The target is the ATP-dependent Clp protease proteolytic subunit from Eubacteriales.

Target sequence: MLLAQRKIFLTDTITTQSANLILQQLLYLESEDNREPIQLIINSPGGAVDAGLMLYDQIKGMETPIKMYCTELAASMAAIILASGKPGNRFILEHSKVMIHEPLISPSDGGVCGSATSIQKTAQSIMETKNILTKLLAKDTGRSVKEIEQAIVYDNLMNAKEAVDFGICDIIVNRI

Starting minibinder: SMDELLERYADAPPAALAYGRVLARYAERHGMEREAERLFLAMVRAARRGDDERLERLERRYERLVDRWQEEDEQ

In silico complex, binder last:
């Protein structure tokens, strides 16, 4: 079983449910052995920011080494999770892609509607989210906040080499 | 400079080089080349020796330095 090999898969849209399952697996593996690396295998379009930030916080706080692998796609919040690994522990398969962009409000989240006050609060909230994510990515790539802000204005799709050059990951590999 | 050190030590362990690349980006903006260079070289030496305790201490020093420089970037 792949979990017994210390492999965890982030292979779906990030939701509270999927993030909580990954958290449980991280905690379980750390309780089993806190010195052997955990492999977190990422193939995800991203998803819920708050759920992803919970995983981000856990990954940053864990004593157990974690090796991050991007295997097809790490987009949006998944790219931020990929970058959260320690320098030297962030891997990408040769033909994988990374995508970063500003947070957005989707129609499935209710869109942007309501009173003028409600719309203004929604806009303030997403700008606060953008600021948080921008700072995290700046820290983890070594780029300035302004450089990140410019890079995420539109969908910024990178191949493996571009992702390494940008600082989201460190090493291109041909297998996990 | 950090760029020169990264070229000179291109055969260093990959983790040390990854830390060095982040340090280089910050040092360029903040003019703290000597501090970045000393930390990078210490990380290369610790990685080559397999000195995990030293590496953990150097990683904590790295985190404090990056946090400080990021705060300066934001001002």
């Amino acid at each position: 079983m792949l979990l017994a090999q210390r492999k965890i898969f982030l292979t779906d849209t990030i939701t509270t449910q999927s993030a909580n399952l990954i958290l449980q697996q991280l905690l379980y593996l750390e309780s089993e052995d806190n010195r052997e690396p955990i492999q977190l295998i990422i193939n995800s379009p991203g998803g819920a920011v708050d759920a992803g930030l919970m995983l981000y916080d856990q990954i940053k706080g864990m004593e157990t080494p974690i090796k991050m692998y991007c295997t097809e796609l790490a987009a949006s919040m998944a790219a931020i999770i990929l970058a959260s690994g320690k320098p030297g522990n962030r891997f990408i398969l040769e033909h994988s892609k990374v995508m970063i962009h500003e947070p957005l409000i989707s129609p499935s989240d209710g869109g942007v509607c309501g009173s003028a006050t409600s719309i203004q609060k929604t806009a303030q909230s997403i700008m606060e989210t953008k600021n948080i994510l921008t700072k995290l990515l700046a820290k983890d790539t070594g780029r300035s906040v302004k450089e990140i802000e410019q890079a995420i204005v539109y969908d910024n799709l990178m191949n493996a080499k571009e992702a390494v050059d940008f600082g989201i990951c460190d090493i291109i590999v041909n297998r996990i | 400079s950090m760029d020169e050190l990264l070229e000179r030590y291109a055969d260093a362990p990959p983790a040390a080089l990854a830390y060095g690349r982040v340090l280089a980006r910050y040092a360029e903006r903040h003019g703290m080349e000597r501090e970045a260079e000393r930390l990078f070289l210490a990380m290369v030496r610790a990685a080559r020796r397999g000195d995990d305790e030293r590496l953990e201490r150097l990683e904590r020093r790295y985190e404090r330095l990056v946090d400080r420089w990021q705060e300066e970037d934001e001002q």

All structures and effects described here come from computational prediction, and real binding may differ.

## Arg25 and two glutamates

What happens with Arg21Ile, Arg25Tyr, Glu59Pro and Glu63His in the binder? Arg21 grazes target Asp170, Arg25 hydrogen-bonds to the target backbone at Thr141 and Asp165, and the glutamates form salt bridges with target Lys86 and Lys139.

Predicted affinity falls sharply, so the starting design remains the reference. No reliable pose emerges; lost polar contacts and a proline within a helix may both contribute.

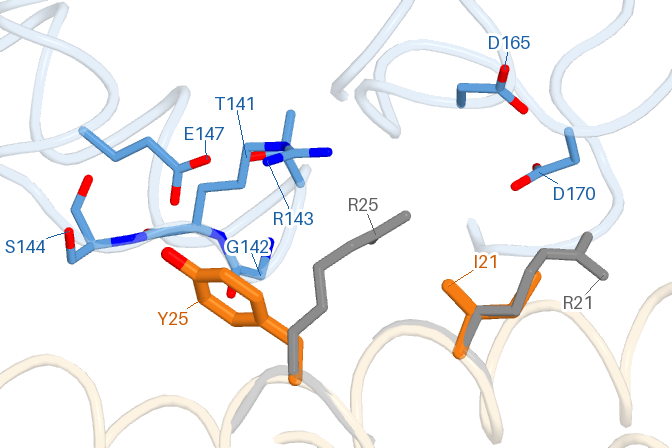
Arg25Tyr and Arg21Ile laid onto the reference pose near target Thr141, Asp165 and Asp170, with old side chains gray, new ones orange and target residues blue. Throughout, dashed lines are the polar contacts of just the one model drawn; a bond that most other predictions lack is treated as absent in the text.

## Valine at 70

How does Gln70Val fare? The glutamine hydrogen-bonds to the target's Lys135 backbone and rests against its Lys139.

The variant is expected to be a weaker binder. Valine keeps the packing but cannot make the hydrogen bond, which probably explains the drop.

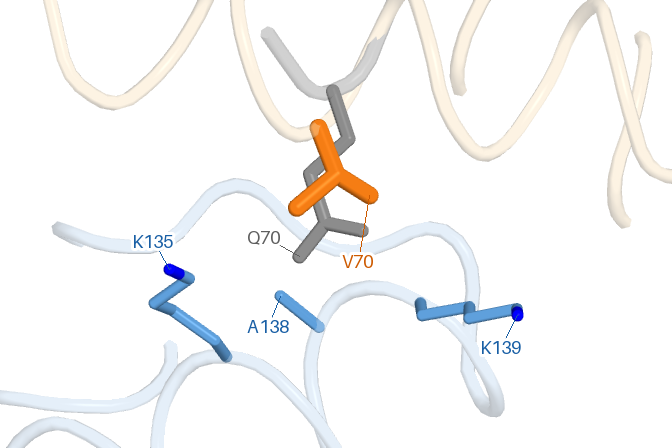
Gln70Val beside target Lys135, Ala138 and Lys139.

## Glutamine at 22

What about Val22Gln, where valine only brushes target Thr141 and Gly142?

This is predicted to improve binding and becomes the reference. Gln22 lies against target Pro87 and Thr141 and hydrogen-bonds to the backbone of Asp140 and Gly142, so a longer, polar side chain seems to suit this spot. Binder Tyr26 gains a bond to target Lys139's backbone, while Glu63 loses its salt bridge.

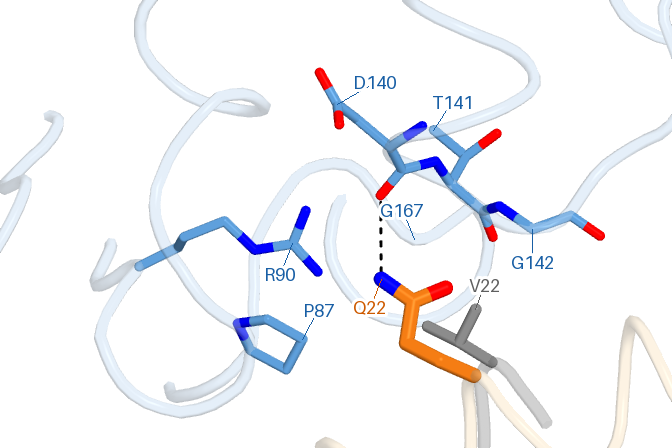
Val22Gln among target Pro87, Asp140, Thr141 and Gly142.

## Related side chains

What do Arg25Lys, Tyr62Trp, Glu63Gln and Val66Leu do together? Arg25 bonds to the target backbone, Tyr62 meets target Pro87, and Val66 touches target Lys139, which Glu63 now only skims.

They are predicted to impair binding severely, leaving no dependable pose. Lysine keeps arginine's charge but may be unable to bridge the same backbone oxygens.

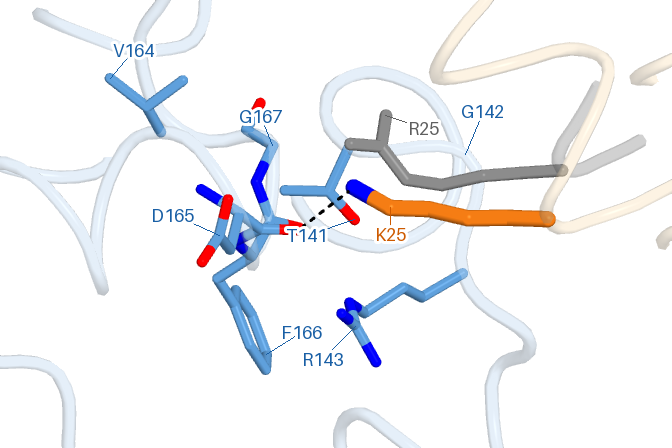
Arg25Lys near target Thr141 and Asp165.

## Two arginines and a glycine

What follows from Pro14Ala, Arg21Met, Arg25Lys and Gln70Gly? Pro14 grazes target Ile171, and the other three hydrogen-bond to the target backbone, Arg21 at Asp170.

Predicted affinity falls steeply. Met21 and Gly70 make no lasting contact, and Lys25 merely rests on target Gly142. The missing hydrogen bonds likely outweigh a new salt bridge from binder Glu74 to target Lys135.

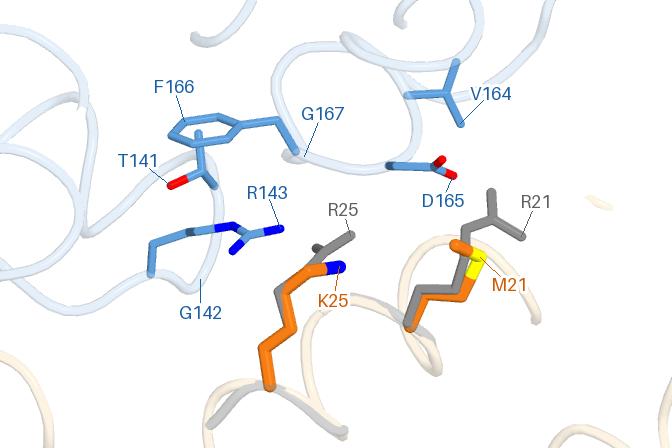
Arg25Lys and Arg21Met near target Gly142 and Asp165.

## Glutamates at 19 and 22

How do Tyr19Glu, Gln22Glu, Arg29Val and Glu74Gln compare? Tyr19 touches target Pro87, Gln22 and Arg29 both bond to target Gly142's backbone, and Glu74 meets target Lys135.

A much weaker binder is expected, with no clear pose. One possible cause is that neither glutamate nor valine has a side chain that donates hydrogen bonds.

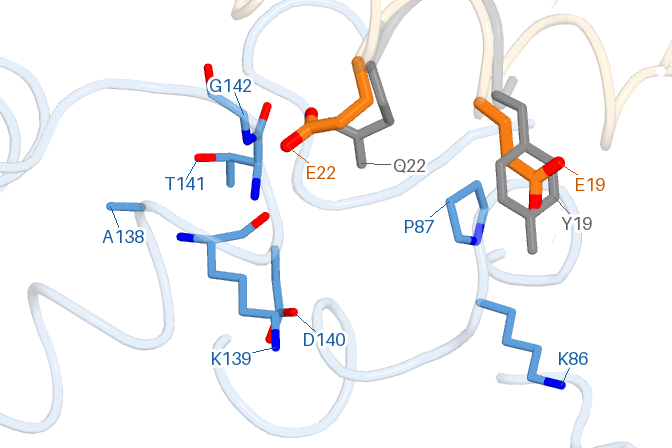
Gln22Glu and Tyr19Glu overlaid on the reference pose near target Pro87 and Asp140.

## Two phenylalanines

What is the effect of Asp3Glu, Ala18Phe, Gln22Ile and Gln70Phe? Asp3 has no stable contact, Ala18 sits against target Pro87 and Asp170, and both glutamines bond to the target backbone.

Predicted affinity falls a long way. The binder shifts, with Phe18 on target Pro87 and Thr141 and Phe70 on target Arg143 and Ser144. Several backbone hydrogen bonds vanish, and the added packing apparently cannot compensate.

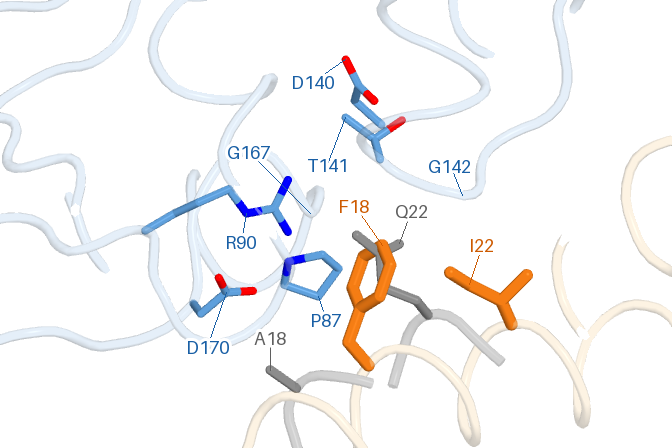
Ala18Phe and Gln22Ile near target Pro87, Thr141 and Gly142.

## Positions 21, 25, 26 and 74

Where do Arg21Gly, Arg25Gln, Tyr26Glu and Glu74Asp lead? The first three original residues bond to the target backbone, while Glu74 touches target Lys135.

The set is predicted to impair binding greatly, and the binder's placement is uncertain. Shorter side chains may miss their partners, and glycine may loosen the helix.

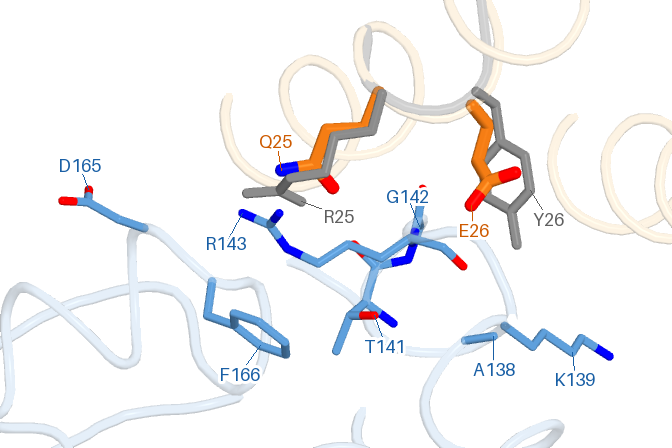
Arg25Gln and Tyr26Glu overlaid on the reference pose near target Lys139, Thr141 and Asp165.

## Tryptophan at 18

What comes of Ala18Trp, Gln22Val, Met32Arg and Asp67Glu? Ala18 and Gln22 both touch target Pro87, Met32 has no regular partner, and Asp67 pairs with target Lys139.

This variant is expected to be a far weaker binder. Trp18 spreads over target Pro87, Thr141 and Gly142 in a shifted pose, perhaps forced by its bulk. Val22 lacks glutamine's backbone bonds, and Glu67 makes no salt bridge.

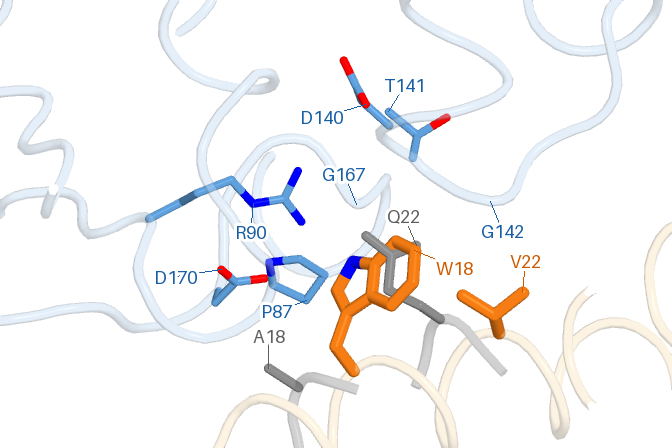
Ala18Trp and Gln22Val beside target Pro87, Thr141 and Gly142.

## Position 26 and the C-terminal end

How about Tyr26Phe, Gln70Val, Asp73Glu and Glu74Ala? Tyr26 and Gln70 bond to the target backbone at Lys139 and Lys135 respectively, Asp73 has no stable contact, and Glu74 touches target Lys135.

Predicted affinity rises, and all four enter the reference. Glu73 reaches target Ser144 and Val145, bonding to the latter's backbone. Phe26 rests on target Lys139 and Gly142, Val70 nestles among target Lys135, Ala138 and Lys139, and binder Glu71 gains a salt bridge to Lys135. Since Gln70Val alone was unfavorable earlier, context seems to matter, perhaps including Glu73's extra reach.

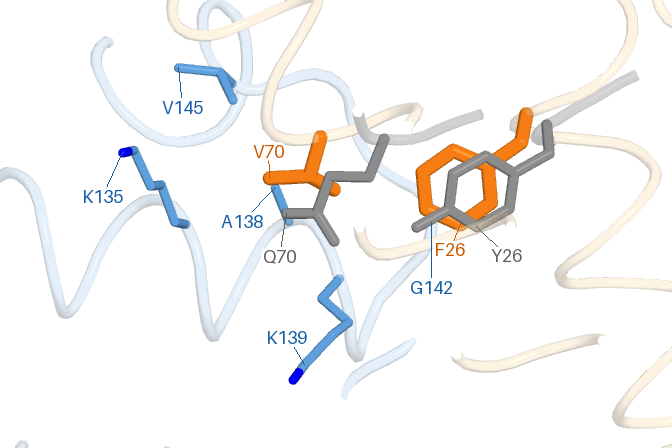
Gln70Val and Tyr26Phe with target Lys135, Ala138, Lys139 and Gly142.

## Lysine at 62

What does Tyr62Lys do? In this reference, the tyrosine only grazes target Lys139.

Predicted affinity falls sharply. Lys62 finds no steady partner, Gln22 loses its bond to target Gly142, and Phe26 leaves target Lys139. The tyrosine's own contact hardly explains this; its ring may support neighboring side chains.

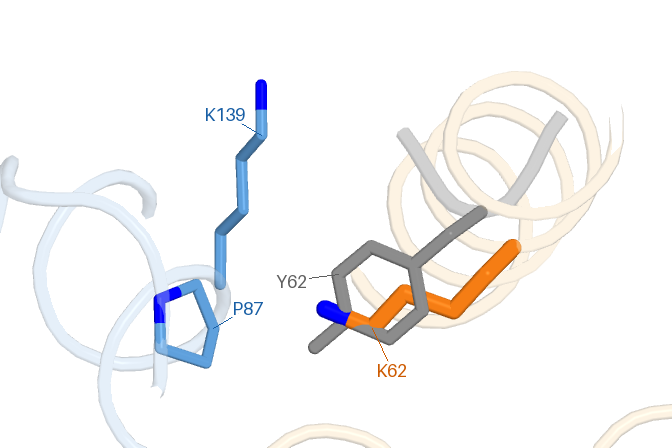
Tyr62Lys near target Pro87 and Lys139.

## Rearranging arginines

What changes with Tyr19Leu, Gln22Arg, Arg29Ala and Glu71Arg? Tyr19 meets target Pro87, Gln22 and Arg29 bond to the target backbone, and Glu71 pairs with target Lys135.

The result is expected to be a much weaker binder. Arg22 still bonds to target Asp140 but lies near target Arg90, suggesting repulsion. The hydrogen bond from position 29 and the salt bridges from 59 and 71 also disappear.

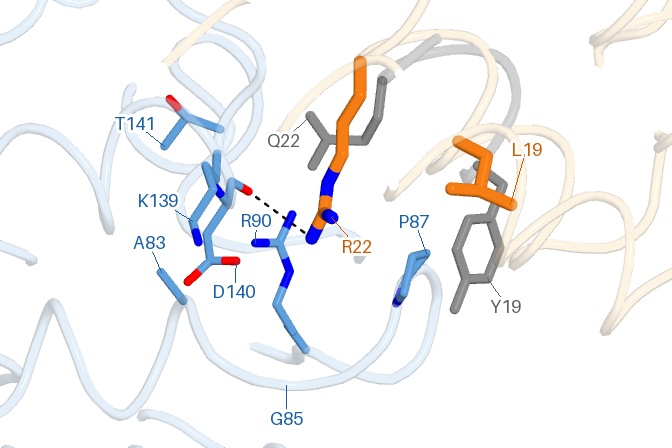
Gln22Arg and Tyr19Leu near target Pro87, Arg90 and Asp140.

## Tryptophan at 25

How do Arg25Trp, Glu59Phe, Asp67Glu and Glu71Ser fare? Arg25 bonds to the target backbone, and the three acidic residues pair with target Lys86, Lys139 and Lys135.

They are predicted to impair binding heavily. No convincing pose appears, plausibly because backbone bonds and charge pairs are removed together.

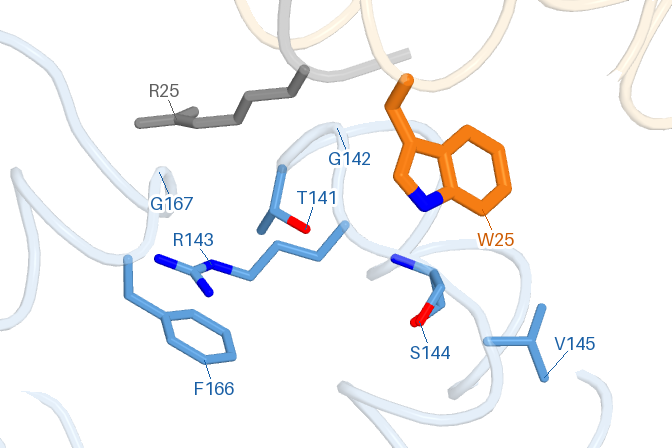
Arg25Trp beside target Thr141, Gly142 and Arg143.

## Tyrosine at 70

What about Ala18Asn, Gln22Leu, Glu59Gln and Val70Tyr? Ala18 touches target Pro87, Gln22 bonds to the target backbone, Glu59 pairs with target Lys86, and Val70 sits by target Ala138.

Predicted affinity falls far below the reference, with no trustworthy pose. Leucine lacks the amide for hydrogen bonding, and tyrosine may crowd valine's niche.

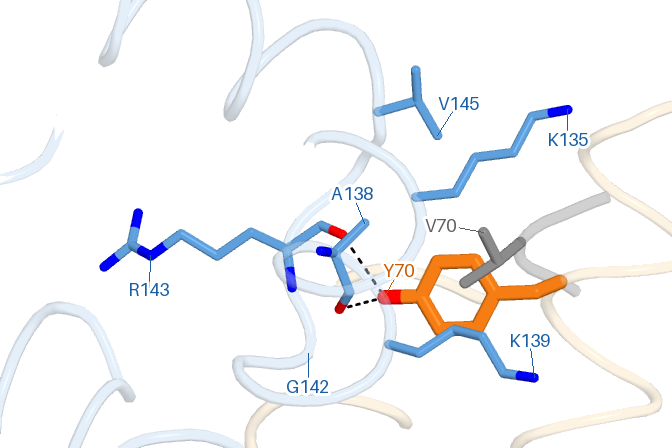
Val70Tyr against target Lys135, Ala138 and Lys139.

## Leucine at 66

Does Val66Leu make a difference by itself? The valine leans on target Lys139.

A weaker binder is expected. Leucine keeps that contact, but binder Gln22 loses its bond to target Gly142, hinting that the extra bulk nudges the interface.

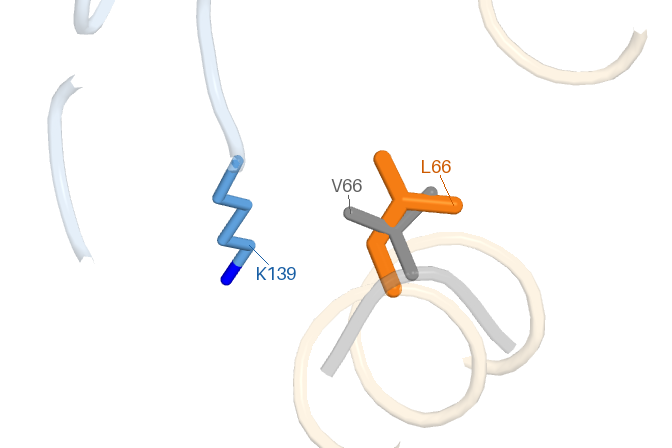
Val66Leu beside target Lys139.

## Three serines and an arginine

What do Pro13Ser, Ala15Ser, Ala36Ser and Asp52Arg bring? Only Ala15 consistently reaches the target, brushing its Pro87 and Gly88.

The variant is predicted to improve binding and becomes the reference. Ser15 hydrogen-bonds to the backbone of target Pro87, a plausible contributor, though no substitution is isolated. Arg52 lies against target Arg35 despite their like charges, and the other serines make no steady target contact.

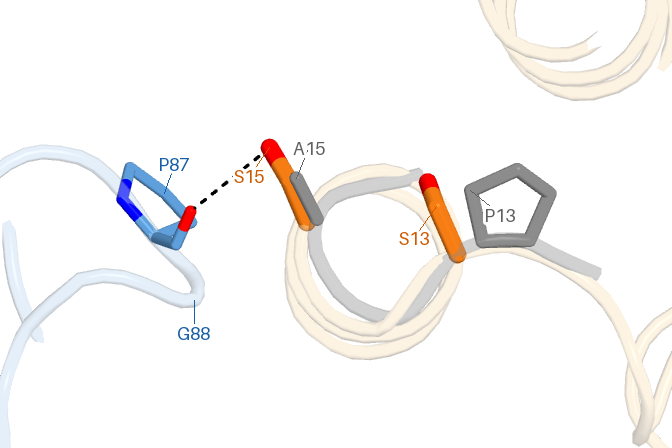
Ala15Ser and Pro13Ser near target Pro87 and Gly88.

## Exchanging acids and amides

How do Ala18Ile, Gln22Glu, Glu59Asn and Glu73Gln compare? Ala18 touches target Pro87, Gln22 and Glu73 bond to the target backbone, and Glu59 pairs with target Lys86.

Predicted affinity falls steeply, and no reliable pose is found. Glu22 may face backbone oxygens with no hydrogen to donate, while Asn59 cannot form a salt bridge.

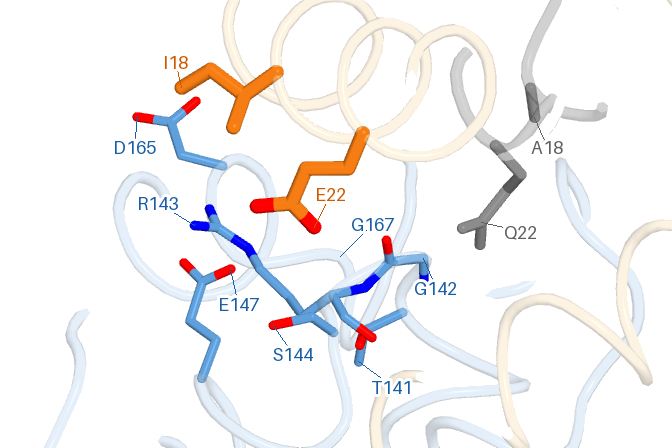
Gln22Glu and Ala18Ile overlaid on the reference pose near target Thr141 and Gly142.

## What the predictions favor

The best design carries Pro13Ser, Ala15Ser, Val22Gln, Tyr26Phe, Ala36Ser, Asp52Arg, Gln70Val, Asp73Glu and Glu74Ala. It is expected to be a far stronger binder than the start, with a confidently modelled interface.

Final sequence: SMDELLERYADASPSALAYGRQLARFAERHGMERESERLFLAMVRAARRGDRERLERLERRYERLVDRWVEEEAQ

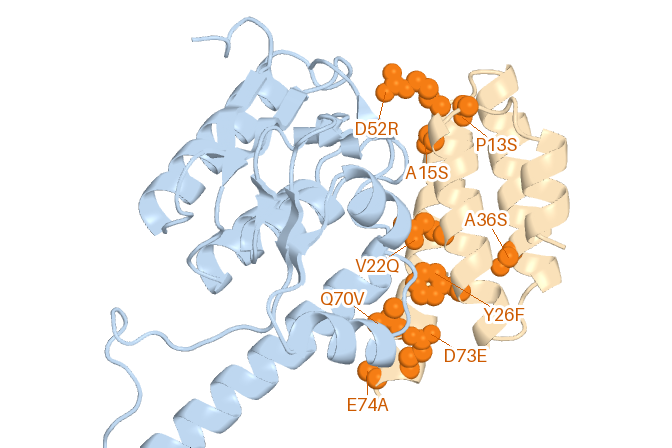
The final complex, with the target pale blue, the binder pale orange and side chains that differ from the start as orange spheres.

The predictions favor hydrogen-bond donors facing the target backbone from Asp140 to Gly142: binder Gln22, Arg25 and Arg29, with the clearest evidence for Gln22. Binder Ser15 and Glu73 add backbone bonds at target Pro87 and Val145. Acidic side chains at binder positions 59, 63, 67 and 71 complement target Lys86, Lys139 and Lys135.

For packing, the favored binder has compact residues at 18, 66 and 70 and aromatic rings at 19, 26 and 62. Single substitutions argue against lysine at 62 and leucine at 66, and valine at 70 is favored only alongside other changes. Combined variants suggest, less directly, avoiding bulk at 18 and 70, charged or hydrophobic residues at 22, and replacement of Arg25.